# Reading the interface between a minibinder and an OmpA family protein

The target, an OmpA family protein from an unclassified Luteococcus (possibly a single domain): MLLLLWLLALCWCARSSSVSVASLPEPTPGSRTFYPTAFPRPDALPTREITAVSQDLQGVVQRREGSRRLDLRLDANLLFARDSDVLLPQASTRLRGIGRELRARPPARVSITGYTDDLGSSEHGLDLSRRRAARVQAALADSLARHRVTVSGRGEEQPVVPNDSEANRARNRRVEIRVSGGVP

The starting binder, 91 residues long: SDFLMNEFKAGLDNFISDMDDYEDYVDELSKKQKKEVSKFKDKQVKKAKKEMKKLLKKNPGISVKEFFKKQDKGLEELKKKYVELIAKYLQ

The site centred on target strands bearing S111, T150 and S152, with R69, R109, R148 and R178 supplying positive charge. The binder's helix 1 ran across these strands and the target's L45–R48 loop, while helix 3 reached the target's L45, L126 and R154.

All structures and effects on binding here are computed predictions, not measurements. Each mutant was compared with the template, the best design so far, and its swaps were kept only if it outperformed that design.

## 1. E7I/D18E

In the E7I/D18E mutant, the predicted interaction with the target was greatly weakened. Binder E7 had hydrogen-bonded to the backbone of target G153, and binder D18 had formed salt bridges with target R69 and R178. Isoleucine's side chain cannot hydrogen-bond, and glutamate holds its charge farther out. Either might have mattered, but the mutant could not be placed reliably.

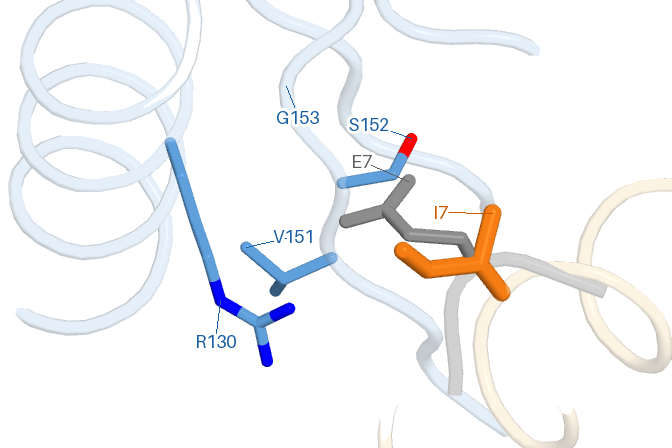
E7I near target S152 and G153, with the mutant laid onto the earlier pose (old side chain gray, new orange, target residues blue). Here and below, any dashes link polar atoms that lie close in one sampled model; the text counts only contacts that most of the models share.

## 2. E7R/E84D

For E7R/E84D, predicted binding fell far below the template's, and no dependable pose emerged. Binder E84 had made no lasting target contact, so suspicion fell on the charge reversal at binder position 7, beside target S152 and G153.

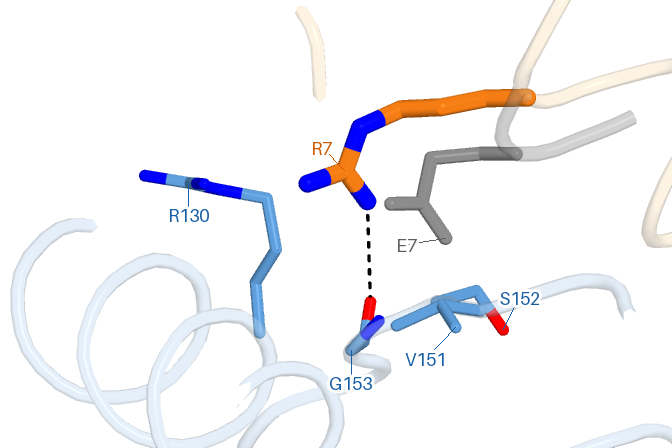
E7R with target R130, V151, S152 and G153.

## 3. K49E/F68H

The K49E/F68H mutant was predicted to bind much more tightly and became the template. Binder F68 had rested against target L126 and R154. Histidine kept the R154 contact, left L126 and hydrogen-bonded to target E157, suggesting that a polar ring suited this charged loop. Binder E7 also switched its hydrogen bond to target S152. Binder position 49 stayed off the interface, although an indirect contribution could not be excluded.

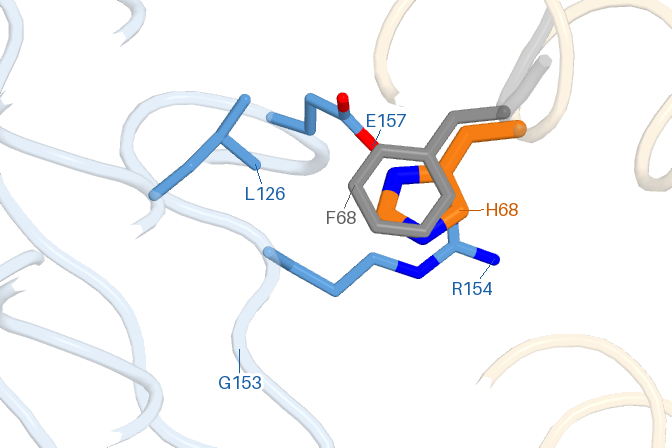
F68H with target L126, R154 and E157.

## 4. D13P/E23Q

With D13P/E23Q, the modelled interaction was much weaker. Binder D13 had paired with target R109 and R148, whereas proline merely leaned on R109. Binder Q23 still met target R68. Proline removes the charge and tends to disrupt helices, which could explain why the pose shifted and binder E7 left target S152.

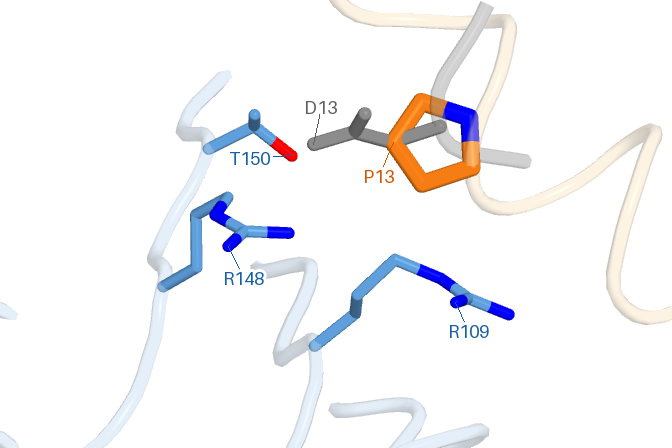
D13P with target R109, R148 and T150.

## 5. E7R/K9W

Predicted binding for E7R/K9W dropped far below the template's, leaving no trustworthy pose. Binder E7 had hydrogen-bonded to target S152, while binder K9 had only grazed target T150. This second loss with E7R pointed toward the arginine, though the bulky tryptophan may have contributed.

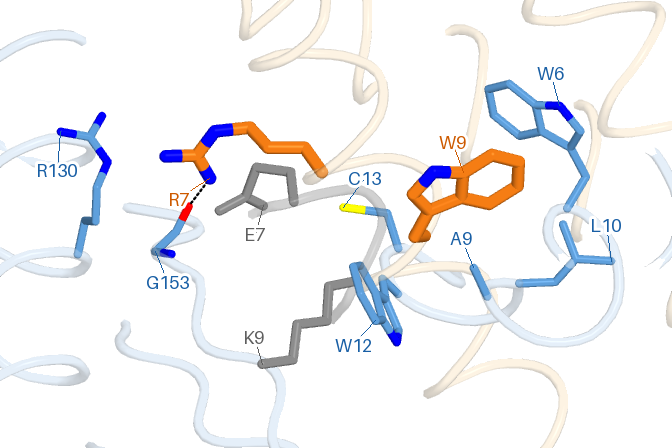
E7R/K9W with target residues including W6, W12, R130 and G153.

## 6. E28K/H68F

E28K/H68F was expected to be a far looser binder than the template. Binder K28 gave up the glutamate's salt bridge to target R48. The restored binder F68 regained target L126 but could not hydrogen-bond to target E157. The pose shifted, and either lost polar link could have been responsible.

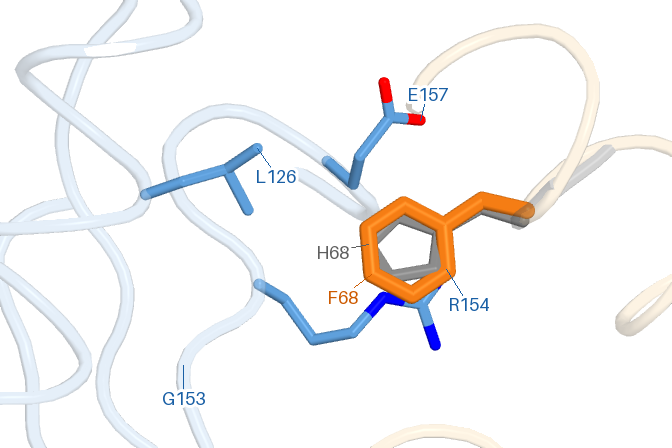
H68F with target L126, R154 and E157, the old binder laid onto the new pose.

## 7. D18Q/D72N

In D18Q/D72N, the computed interaction was weakened. Binder Q18 lost the aspartate's salt bridges to target R69 and R178. Binder N72 escaped the like charge of target E157, but its salt bridge to target R154 became a hydrogen bond. Neutral amides seemed poor substitutes for acids facing arginines.

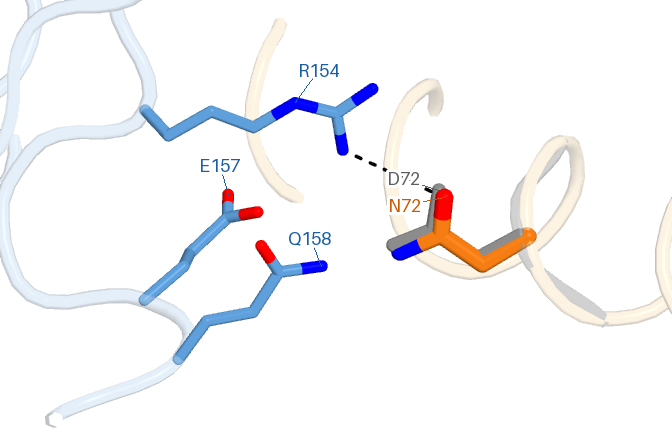
D72N with target R154, E157 and Q158.

## 8. D18L/A87V

For D18L/A87V, predicted binding was weaker than the template's. Binder V87 kept target L45 and added P42, but binder L18 made no lasting contact. As in the preceding mutant, the pose shifted and binder N14 lost its hydrogen bond to target S111. The extra nonpolar contact apparently did not offset the missing salt bridges.

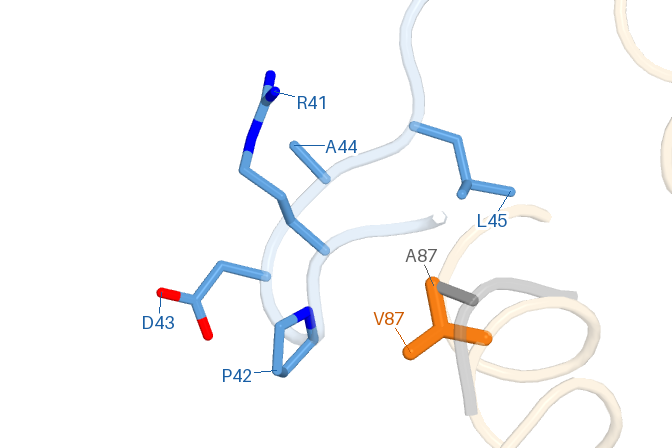
A87V with target P42, A44 and L45.

## 9. D21V/H68D

D21V/H68D was modelled as a much looser binder, with no reliable placement. Valine could not reproduce binder D21's salt bridge to target R69. Aspartate at binder position 68 put a negative charge where histidine had bonded to target E157, so repulsion was another plausible cause.

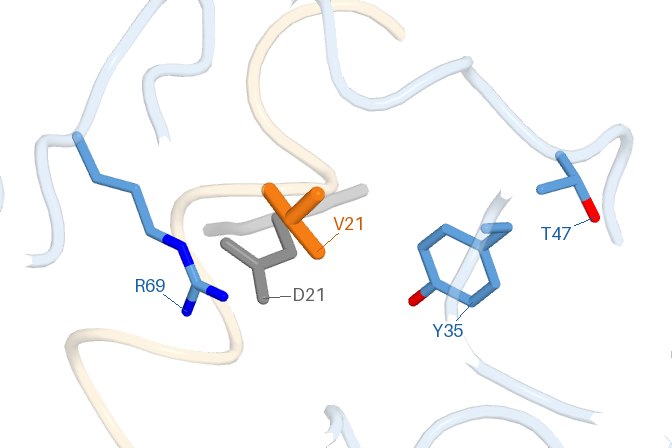
D21V with target Y35, T47 and R69.

## 10. A10N/D24S

In A10N/D24S, the predicted interaction was strengthened, and this mutant became the template. Binder A10 had only brushed the target's strands. Asparagine hydrogen-bonded to the backbone of target I112 and T150 and to the side chains of T113 and T150, while lying against V151 and S152. Binder S24 lost the aspartate's bond to target S67 and only skimmed R48. The amide, which both donates and accepts hydrogen bonds, was the likelier source of the gain, though it was not tested alone.

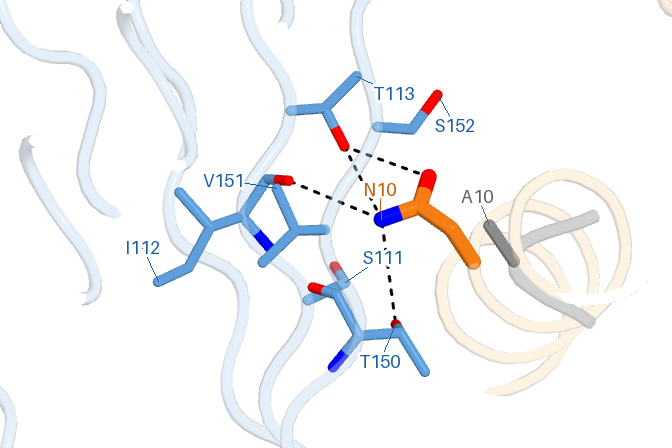
A10N with target I112, T113 and T150 to S152.

## 11. E7Q/D20R

Predicted binding for E7Q/D20R was far below the template's, and its pose was uncertain. Glutamine removed the charge from binder E7, the partner of target S152. Binder D20 had lain against target R68, where an arginine would face like charge. Both swaps made the binder less negative, plausibly a drawback among so many target arginines.

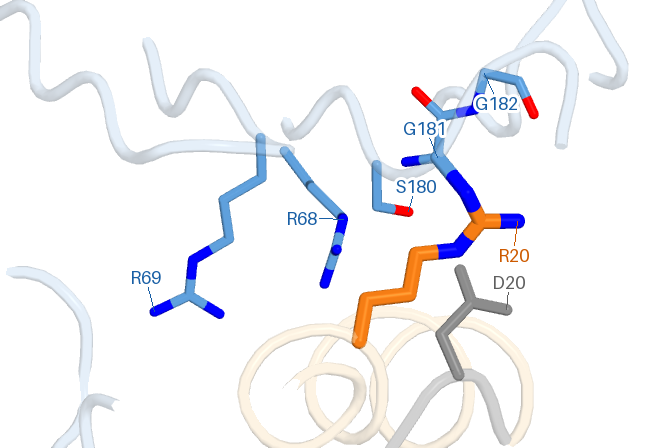
D20R with target R68, R69 and G181.

## 12. Y25R/D27N

Y25R/D27N was expected to bind far more loosely. Binder Y25 had nestled against target L45, P46 and R48, hydrogen-bonding to R48 and the P46 backbone, while binder D27 had paired with target R68. The mutant adopted a different pose, with R25 just reaching target T37 and N27 unengaged. The swaps appeared to have released the binder from these loops.

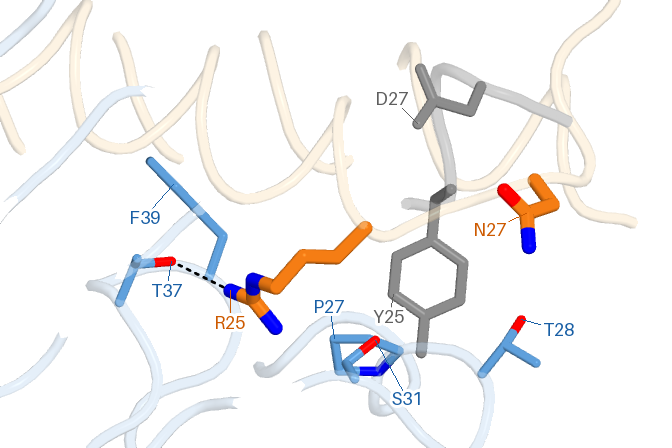
Y25R/D27N with target residues including T37 and F39, the old binder laid onto the new pose.

## 13. S17E/K80Q

With S17E/K80Q, the modelled interaction was greatly weakened. Binder S17 had bonded through its backbone to target R69. Glutamate instead formed salt bridges with target R109 and R178, and binder Q80 gained a hydrogen bond to target D43. However, the pose shifted and binder N10 lost its bonds to target I112 and T113. The new contacts looked favorable and did not explain the loss.

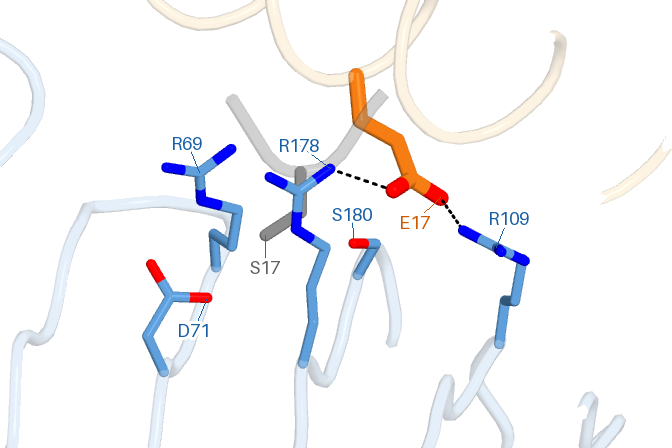
S17E with target R69, R109, R178 and S180.

## 14. E23F/V64P

For E23F/V64P, predicted binding fell far short of the template's. Binder F23 lost the glutamate's contact with target R68, and binder P64 hardly reached target L126, which valine had rested against. Proline may also have distorted helix 3. In the shifted pose, binder D13 and I16 let go of target R109.

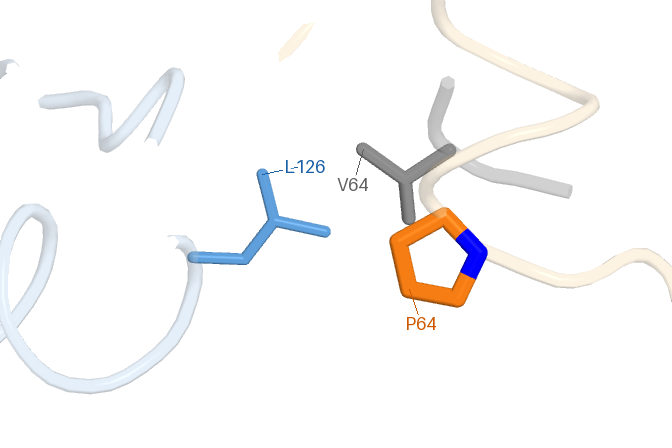
V64P beside target L126.

## 15. K9R/D18S

K9R/D18S was predicted to be a much looser binder. Binder position 9, formerly just touching target T150, now brought a positive charge close to target R148. Binder S18 lost the salt bridge to target R178, and binder N10 lost its bonds to the target backbone. Repulsion and lost charge pairing may both have contributed.

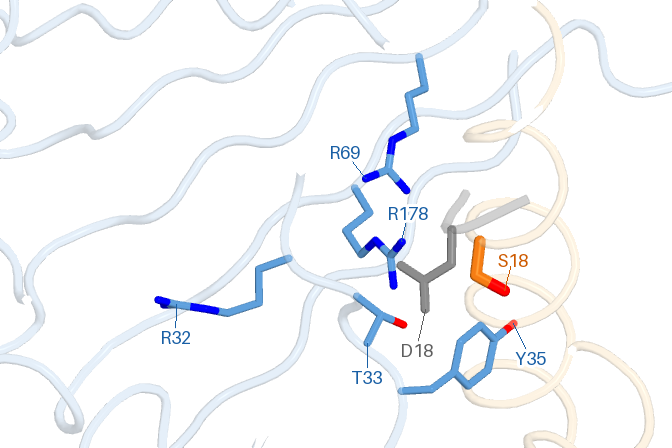
D18S with target residues including R69 and R178.

## 16. N10R/L90H

In N10R/L90H, the computed interaction was sharply weakened. Binder R10 hydrogen-bonded to target S152, but gave up asparagine's bonds to I112, T113 and T150 and approached the like charge of R154. Binder H90 still touched target L45, as leucine had. The long, positive side chain at position 10 seemed the likelier problem.

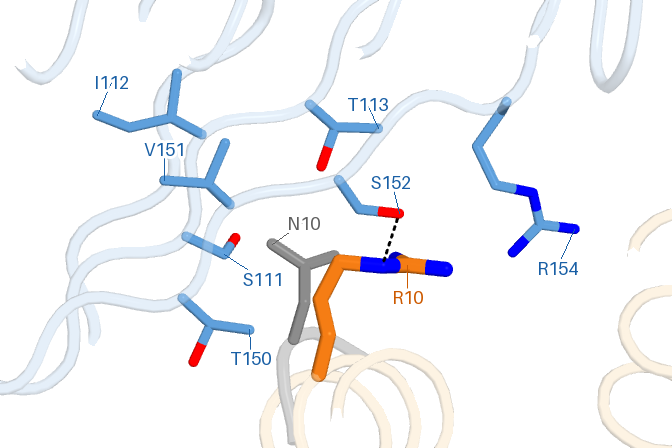
N10R with target T113, T150, S152 and R154.

## 17. F3I/D20E

For F3I/D20E, predicted binding improved on the template's, and both swaps were kept. Binder I3 preserved phenylalanine's contact with target R130. Binder position 20 had lain against target R68, but as glutamate it formed a salt bridge with R109 and hydrogen-bonded to the G181 backbone. The extra reach plausibly helped, though the swaps were not separated. As the pose shifted, binder N10 exchanged its bonds to target T113 and the strand backbone for one to S111.

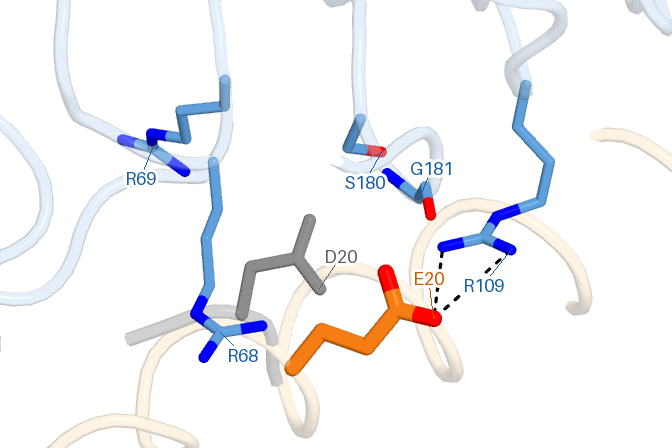
D20E with target R68, R109 and G181.

## What the predictions favor

The best design overall carried F3I/A10N/D20E/D24S/K49E/F68H. It was predicted to bind far better than the starting binder, with a confidently modelled interface.

Its sequence: SDILMNEFKNGLDNFISDMEDYESYVDELSKKQKKEVSKFKDKQVKKAEKEMKKLLKKNPGISVKEFHKKQDKGLEELKKKYVELIAKYLQ

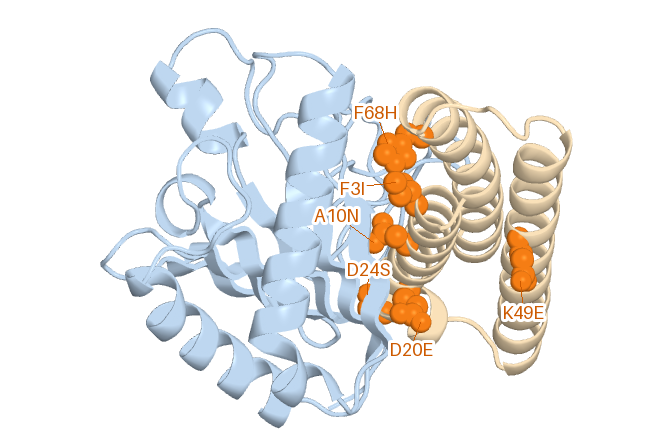
The final complex, with the target pale blue, the binder pale orange and side chains that differ from the start as orange spheres.

Since swaps came in pairs, preferences at single positions remain inferences. The predictions favored acids on the binder facing the target's arginines: D13 with R148, D18 with R178, E20 with R109, D21 with R69, D27 with R68 and D72 with R154. They also favored polar side chains along the target's strands, particularly binder E7 at S152 and G153 and binder N10 at S111 and T150, together with binder H68 at target E157.

Nonpolar contacts completed the interface. Binder Y22, Y25, I86, A87 and L90 gathered around target L45, while binder V64 met target L126 and binder I3 met target R130.

The predictions argued against replacing binder E7 or D18, since every mutant that did so fared worse. They also disfavored new positive charges on the binding face of helix 1 and prolines within the contacting helices. Added contacts alone did not guarantee a better prediction, especially when existing ones were lost.